Side chains at the interface of a minibinder and a CarD-like protein

A histidine, whose ring can both form hydrogen bonds and offer a flat face for packing, sits on a strand at our target site. The site also includes a phenylalanine, an exposed strand edge, and several lysines and arginines. The target is a CarD-like/TRCF RNAP-interacting domain-containing protein from Atopobiaceae.

Target sequence: MYSVGDFVVHPGQGVCQVIDVSHQQSDSYCLVPLSKKHNTQITFPLAQEGRLRSVISQEDARSLIEEYPNVKLTVCEQKNASLEESYYKQAIREGSCEDVLRIAKTFRSRISQARSQNKRPSIYHQRIFKLASSRCLFELAAALQVSPDEIKDEFASKYGISLGIT

Our starting minibinder, of 88 residues: MEVRRLGRDRFEVELPRSNGETLRVKIEKNESGEYVVRYPDGSIIEEMPLEPPGEPVFVPIEDYEVKTRLKRISEDEYETEVSVRRVN

The predicted pose of the binder on its target:
Amino acid sequence: MYSVGDFVVHPGQGVCQVIDVSHQQSDSYCLVPLSKKHNTQITFPLAQEGRLRSVISQEDARSLIEEYPNVKLTVCEQKNASLEESYYKQAIREGSCEDVLRIAKTFRSRISQARSQNKRPSIYHQRIFKLASSRCLFELAAALQVSPDEIKDEFASKYGISLGIT
Amino acid sequence: MEVRRLGRDRFEVELPRSNGETLRVKIEKNESGEYVVRYPDGSIIEEMPLEPPGEPVFVPIEDYEVKTRLKRISEDEYETEVSVRRVN
């Protein structure tokens, strides 16, 4: 059971903060996704709290950032781009922070490779990178209790990458 | 204030302002399956996935709160509901 102030990951909405726990007519959490500017709120049933997970721990978040250069790229054996995109969207929904960061690193690599060959990066690759990098950006920020800009700046200065673009 | 259904996954929400004007926002499902709330000029107010089991999502817009959810209408079928209320 989560408490007010806790950070959780909603599979569809991403990283949220619990701002209220209501027991009036139905037991529910009030969740606010961190990526949204206008205090969008989700009423989430307590009975379904198993669909949520806590954000990565502060210790593990710090380790993951420092281990970024050693993070392995993912491999997918899907038959075409549409199937592969569906696979990675689901993997992001269900994945740990480390899983999602691995996906972000993988798709950044694919985008960079296309550009190095003077090719236009795939729209699907760009969508997956944006989704994965934004998800892990907000999760790391929540775990370390810093602004997302601080995490973005750290990755840019240490590794030359831009997380969460657009 | 009023919600008009323009299609299966398309809505227009009328939000009166204190200056006598009416803000008309649109809610539409995009190619990624997310519902996008837009200002009349096309700029995005909010993007939100709606998925089973249909937990409500509340988007504050000025003095109003726009509620969206998937409502189950049969074993395999959901319909999007949109409503609005004044909060100030």
């Amino acid at each position: 059971m989560y408490s007010v102030g806790d950070f959780v990951v909603h599979p569809g909405q991403g990283v949220c903060q619990v701002i209220d726990v209501s027991h009036q007519q139905s037991d529910s959490y009030c969740l606010v996704p961190l990526s949204k500017k206008h205090n969008t709120q989700i009423t989430f049933p307590l009975a379904q709290e198993g669909r949520l997970r806590s954000v990565i721990s502060q210790e593990d978040a710090r380790s993951l950032i420092e281990e970024y250069p050693n993070v392995k790229l993912t491999v997918c054996e899907q038959k075409n781009a549409s199937l592969e995109e569906s696979y990675y969207k689901q993997a992001i929904r269900e994945g740990s922070c480390e899983d999602v960061l691995r996906i972000a690193k993988t798709f950044r690599s694919r985008i960079s490779q296309a550009r190095s060959q003077n090719k236009r990066p795939s729209i699907y690759h760009q969508r997956i990178f944006k989704l994965a990098s934004s998800r892990c950006l907000f999760e790391l920020a929540a775990a370390l209790q810093v602004s997302p800009d601080e995490i973005k700046d750290e990755f840019a200065s240490k590794y030359g990458i831009s997380l969460g673009i657009t | 204030m009023e919600v008009r259904r323009l299609g299966r996954d398309r809505f227009e929400v009328e939000l009166p302002r204190s200056n006598g004007e009416t803000l008309r926002v649109k809610i539409e499902k995009n190619e990624s399956g997310e519902y996008v709330v837009r200002y009349p000029d096309g700029s995005i107010i909010e993007e939100m996935p709606l998925e089973p089991p249909g937990e409500p999502v509340f988007v504050p817009i000025e003095d109003y709160e726009v509620k969206t959810r998937l409502k189950r209408i049969s074993e395999d079928e959901y319909e999007t509901e949109v409503s609005v209320r004044r909060v100030n």

Every structure here is a prediction, and every effect on binding is a computed judgment of the modelled interface, not a measurement. We compare each variant with the reference, the best design so far, beginning with this starting sequence.

What happens with P49D, which puts aspartate into a binder loop where Pro49 rests against the target's Gln13 and hydrogen-bonds to it through the backbone? Predicted affinity decreases, and the variant cannot be placed reliably on the target. Proline restricts the backbone, so aspartate may loosen the loop while adding a charge where a nonpolar ring fits.

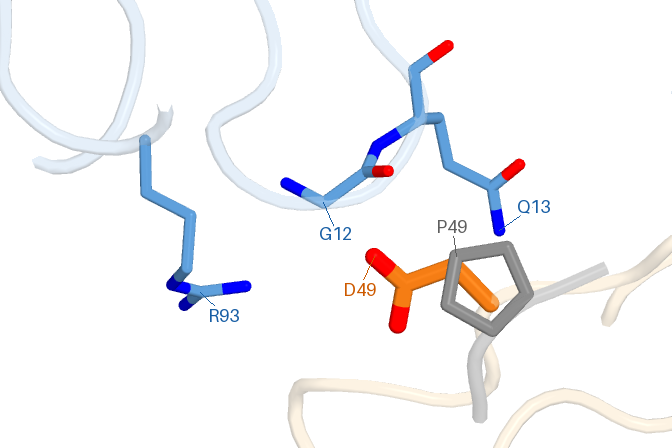
P49D laid onto the reference pose, with the old side chain in gray, the new one in orange, and target residues Gly12, Gln13 and Arg93 in blue. Only one of the repeated predictions is pictured each time, with dashes for its possible hydrogen bonds; the text follows the consensus of the predictions, so the two can differ.

The binder's Met48 lies on a strand and has no consistent contact with the target, so how does M48F fare? This variant underperforms in silico, and its bound position is uncertain. The contacts offer no explanation, though a rigid ring may be harder to accommodate in this sequence than flexible methionine.

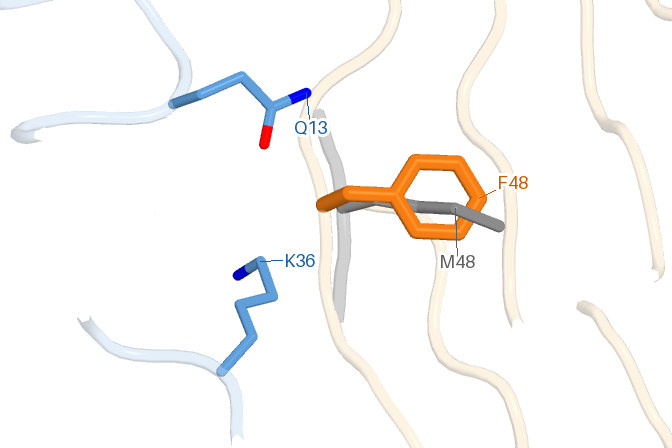
M48F superimposed on the reference pose, with target residues Gln13 and Lys36.

What about P60T, in the loop where the binder's Pro60 leans on the target's Asn39? Predicted affinity is lower, and no dependable arrangement of the complex emerges. The proline ring probably supplies both a packing surface and a stiffness that threonine lacks.

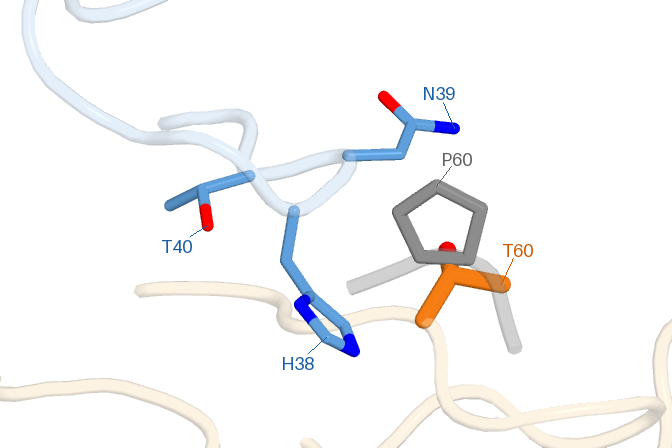
P60T beside target residues His38, Asn39 and Thr40.

Glu55, in a binder loop, hydrogen-bonds to the target's histidine, His10, lies against Phe44 and forms a salt bridge with Arg51. What does E55V do? It lowers predicted affinity and leaves the binding mode unresolved. Valine is short and nonpolar, so a likely cost is the polar pairing that glutamate provides.

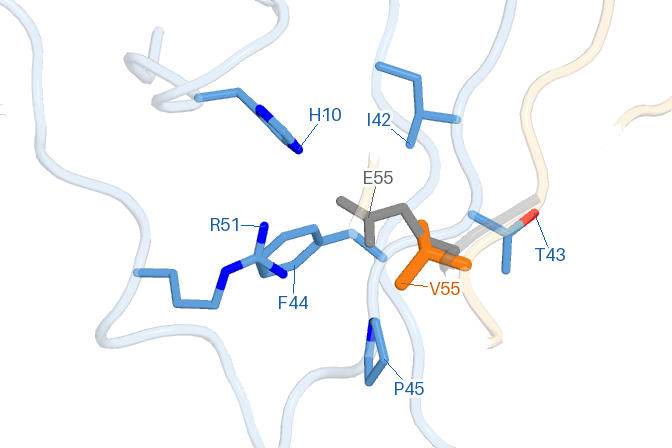
E55V overlaid on the reference pose, among target residues His10, Ile42, Thr43, Phe44, Pro45 and Arg51.

S32T adds a methyl group to the binder's Ser32, a loop residue that only grazes the target's Lys89 and Arg127. Which way does the prediction move? The variant underperforms in silico, without a trustworthy placement. Such faint contacts do not account for this; perhaps a branched side chain suits the loop less well.

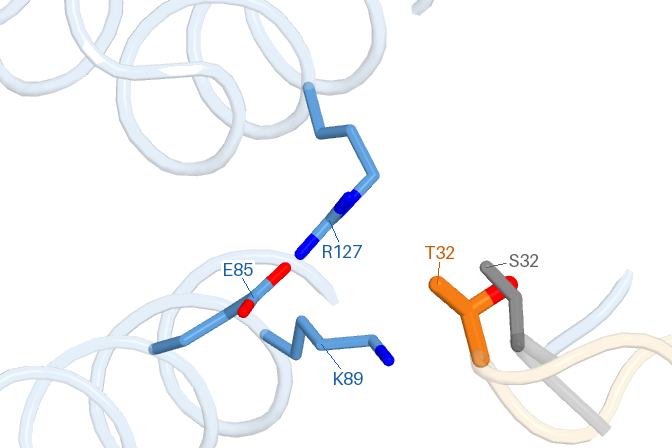
S32T with target residues Glu85, Lys89 and Arg127.

On a binder strand, Glu46 lies against the target's Lys36 and Thr40, with a salt bridge to the lysine and a hydrogen bond to the threonine. What if E46D keeps the charge and shortens the side chain? Predicted affinity decreases, and the new contacts cannot be read with confidence. Charge alone seems insufficient, which suggests that glutamate's reach matters.

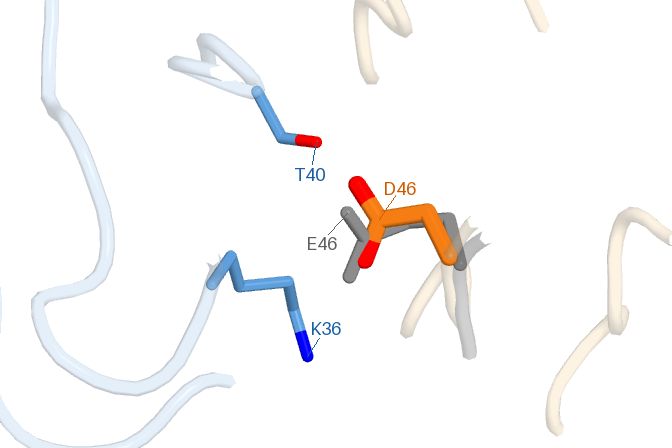
E46D laid onto the reference pose, next to target residues Lys36 and Thr40.

The binder's Phe58 pairs with the target's Gln41, strand to strand, through a backbone hydrogen bond. What follows from F58T? Predicted affinity increases, and this variant becomes the reference. Thr58 makes the same backbone bond, so the contacts do not show why. Threonine branches at its beta carbon and favors extended strands, and it may steady this pairing.

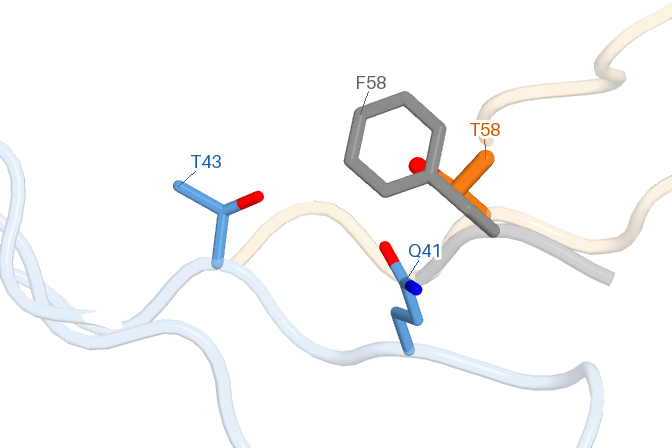
F58T opposite target residues Gln41 and Thr43.

With Thr58 carried forward, the binder's Pro49 sits against the target's Gly12 and Gln13 and keeps its backbone bond to Gln13. How does P49D fare here? Predicted affinity is far lower, with no clear docking position. As before, the compact, rigid ring probably fits this close approach better than a carboxylate that prefers water.

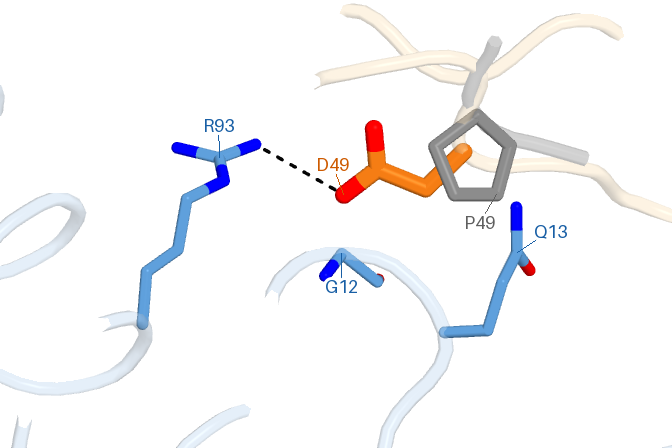
P49D near target residues Gly12, Gln13 and Arg93.

The binder's Glu46 still touches the target's Lys36 and Thr40 and hydrogen-bonds to the latter. What does a hydrophobic mutation, E46L, bring? The variant underperforms by a wide margin in silico, and its orientation on the target is in doubt. Leucine's side chain cannot accept a hydrogen bond, so, taken with aspartate, it points to a need for both polarity and length.

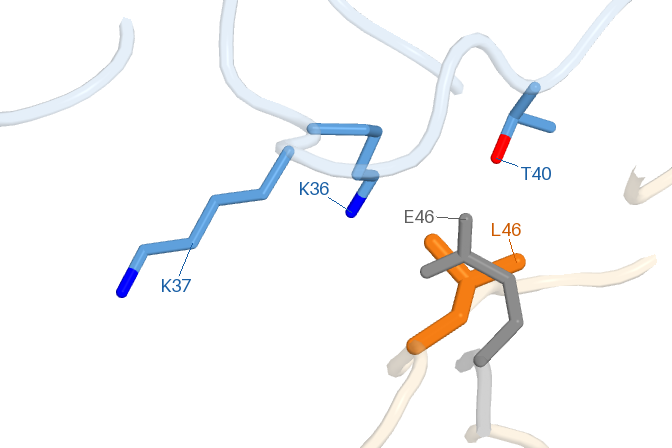
E46L alongside target residues Lys36, Lys37 and Thr40.

What if E55W brings a large aromatic ring to where the binder's Glu55 bonds with the target's His10, nestles against His10 and Phe44, and pairs with Arg51? Predicted affinity decreases sharply, and the complex has no well-defined geometry. Tryptophan offers much more surface than valine, but neither appears to make up for the carboxylate.

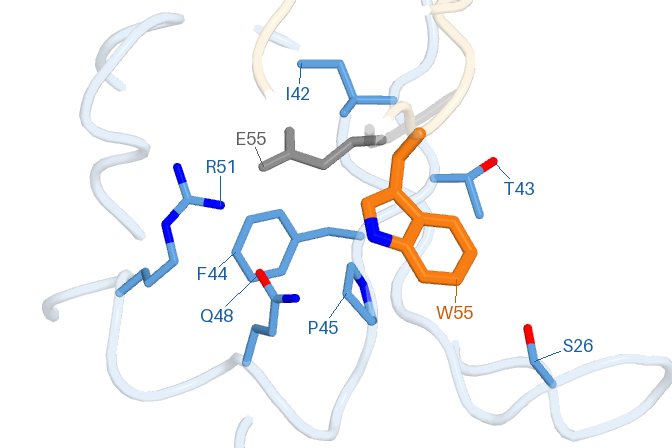
E55W amid target residues Ser26, Ile42, Thr43, Phe44, Pro45, Gln48 and Arg51.

Val59, on the binder's pairing strand, only brushes the target's Thr40. What would you expect of V59Y? Predicted affinity is much lower, and the variant finds no convincing seat. That light contact hardly explains so large a change. Valine may support the strand's shape, or tyrosine may crowd its surroundings.

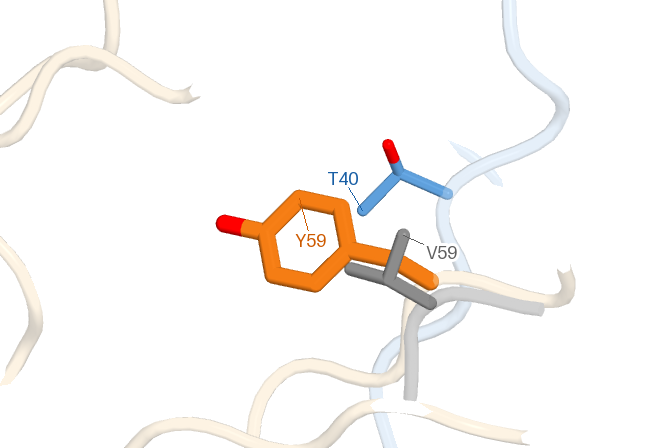
V59Y with target residue Thr40.

From a binder loop, Glu51 touches the target's His10 and forms a salt bridge with Arg93. How does E51Y compare? It underperforms in silico. Tyr51 lies against the target's His10 and Gly12 and hydrogen-bonds to the Gly12 backbone, while the binder's Ile45 gains packing and a backbone hydrogen bond with the target's His38. These additions apparently do not repay the lost salt bridge.

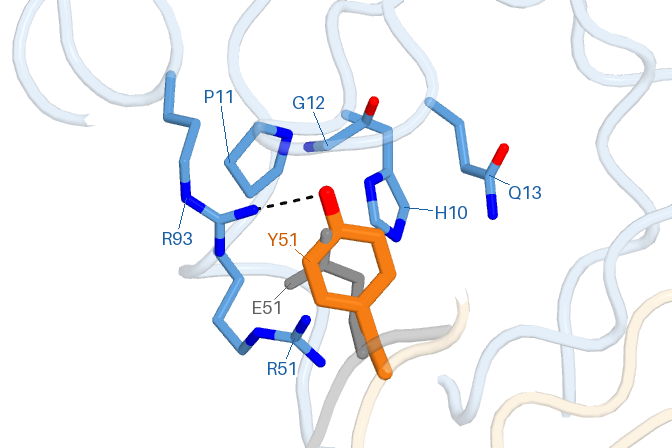
E51Y among target residues His10, Pro11, Gly12, Gln13, Arg51 and Arg93.

The binder's Pro56, also on the pairing strand, rests on the target's Thr43 and shares a backbone hydrogen bond with it. What does P56I do? Predicted affinity increases greatly, and the reference now carries Ile56 along with Thr58. The bond to Thr43 remains; elsewhere, the binder's Pro53 gains a backbone hydrogen bond to the target's Gln48, and its Pro60 meets the target's His38. Isoleucine suits a strand far better than proline does, and it probably lets this whole segment settle along the target.

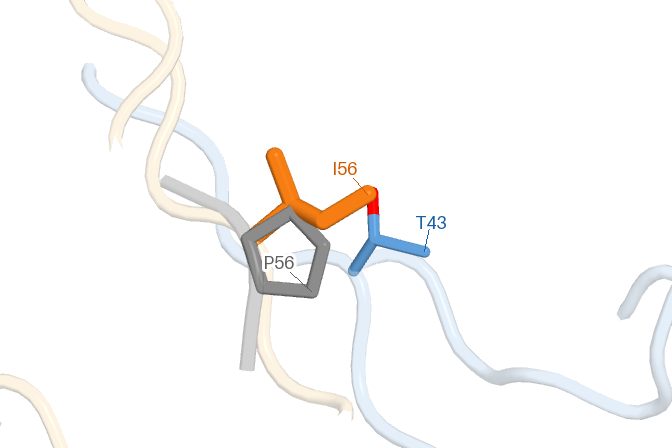
P56I opposite target residue Thr43.

In this reference, the binder's Met48 just reaches the target's Gln13. What comes of M48F now? The variant outperforms the reference in silico and takes its place. Phe48 merely skims the target's Gln13 and Lys36, so direct contact explains little. The same mutation lowers predicted affinity in the starting design, which suggests that Thr58, Ile56 or both create a setting that suits the ring.

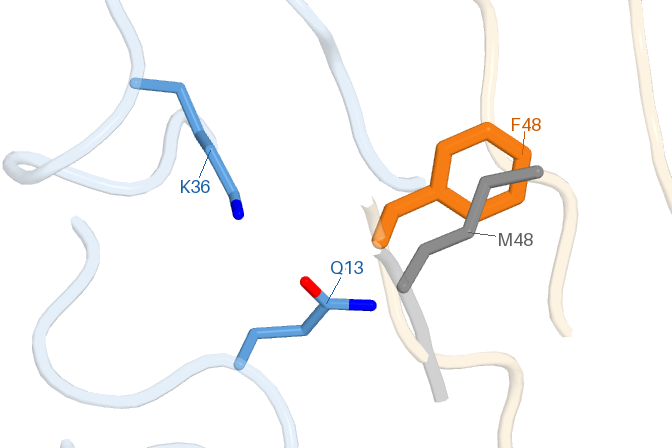
M48F near target residues Gln13 and Lys36.

With Phe48 nearby, the binder's Glu46 lies along the target's Lys36 and hydrogen-bonds to Thr40. How does E46L behave in this setting? Predicted affinity is far lower. Leu46 now contacts the target's His38, as does the binder's Ile45, and its position no longer engages Lys36 or Thr40. Nonpolar packing seems a poor exchange for glutamate's hydrogen bond beside a positively charged loop.

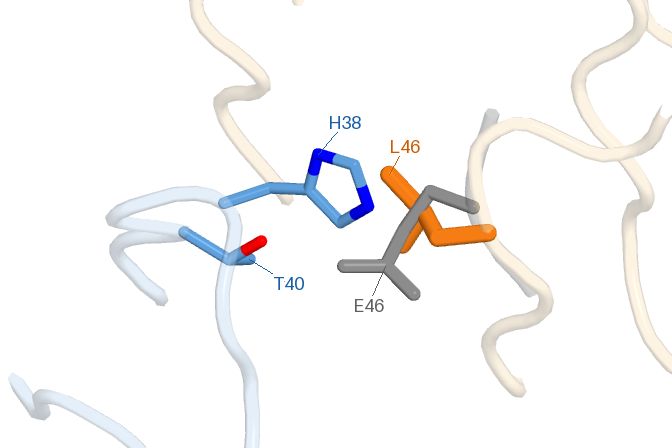
E46L with the reference binder laid onto the variant's pose, beside target residues His38 and Thr40.

The binder's Glu55 now hydrogen-bonds to the target's His10 and sits against His10 and Phe44, without the salt bridge to Arg51. What happens when E55K reverses its charge? Predicted affinity decreases steeply, and no reliable complex is found. Lysine has length, but it cannot accept a hydrogen bond, and the nearby arginine may repel it.

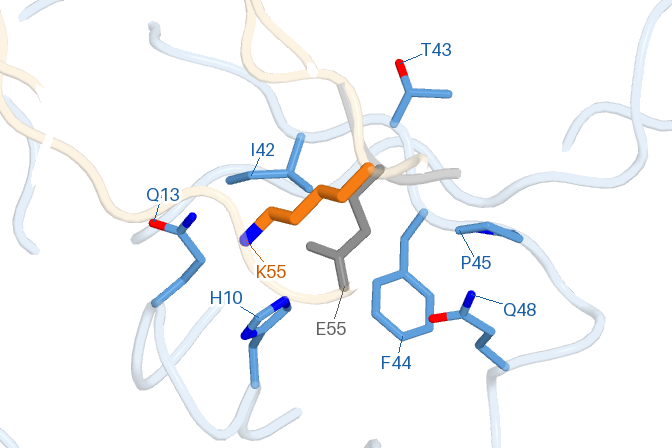
E55K superimposed on the reference pose, with target residues His10, Gln13, Ile42, Thr43, Phe44, Pro45 and Gln48.

Tyrosine combines a ring with a hydroxyl, so what does E55Y make of those same contacts with the target's His10 and Phe44? It underperforms heavily in silico. Tyr55 lies against the target's His10, Phe44 and Pro45, and the binder's Pro53 gains contact with the target's Gln48 and Arg51, but the hydrogen bond to His10 is gone. Every replacement tried here removes the carboxylate, making that bond and the negative charge the likeliest explanation.

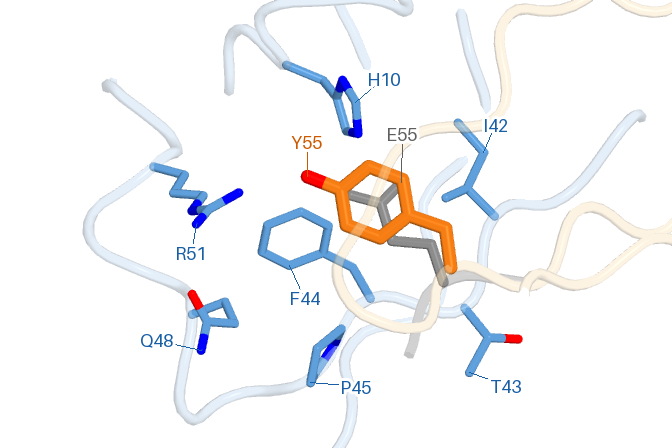
E55Y among target residues His10, Ile42, Thr43, Phe44, Pro45, Gln48 and Arg51.

The best design overall therefore carries M48F, P56I and F58T. Its predicted affinity is far higher than that of the starting design, and its interface is modelled with confidence.

Its sequence: MEVRRLGRDRFEVELPRSNGETLRVKIEKNESGEYVVRYPDGSIIEEFPLEPPGEIVTVPIEDYEVKTRLKRISEDEYETEVSVRRVN

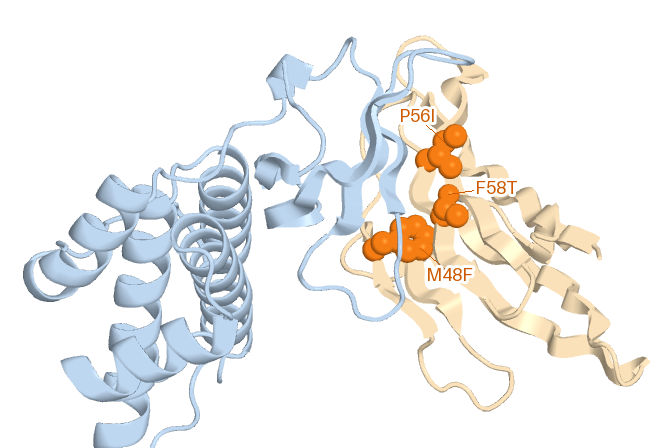
The whole final complex, with the target in pale blue, the binder in pale orange, and the side chains changed by M48F, P56I and F58T as orange spheres.

So what does this target want from a binder? The predictions favor a strand that pairs, backbone to backbone, with the target's Gln41 and Thr43, built from beta-branched residues: Ile56, Thr58 and Val59. Proline at 56 and the aromatic residues tried at 58 and 59 are disfavored. In the binder's loops, however, proline is preferred, with Pro49 against the target's Gly12 and Gln13 and Pro60 against its Asn39. At the binder's margins, Ser32 ranks above threonine, and Phe48 is favored only in the design that already has Ile56 and Thr58.

Around that strand, the predictions favor long, acidic side chains facing the target's basic and polar ones. The binder's Glu46 reaches the target's Lys36 and Thr40, its Glu51 forms salt bridges with the target's Arg51 and Arg93, and its Glu55 hydrogen-bonds to the target's His10 while resting on Phe44. They argue against shortening Glu46, reversing the charge of Glu55, or trading any of these glutamates for a nonpolar or aromatic side chain, even when the trade creates new contacts.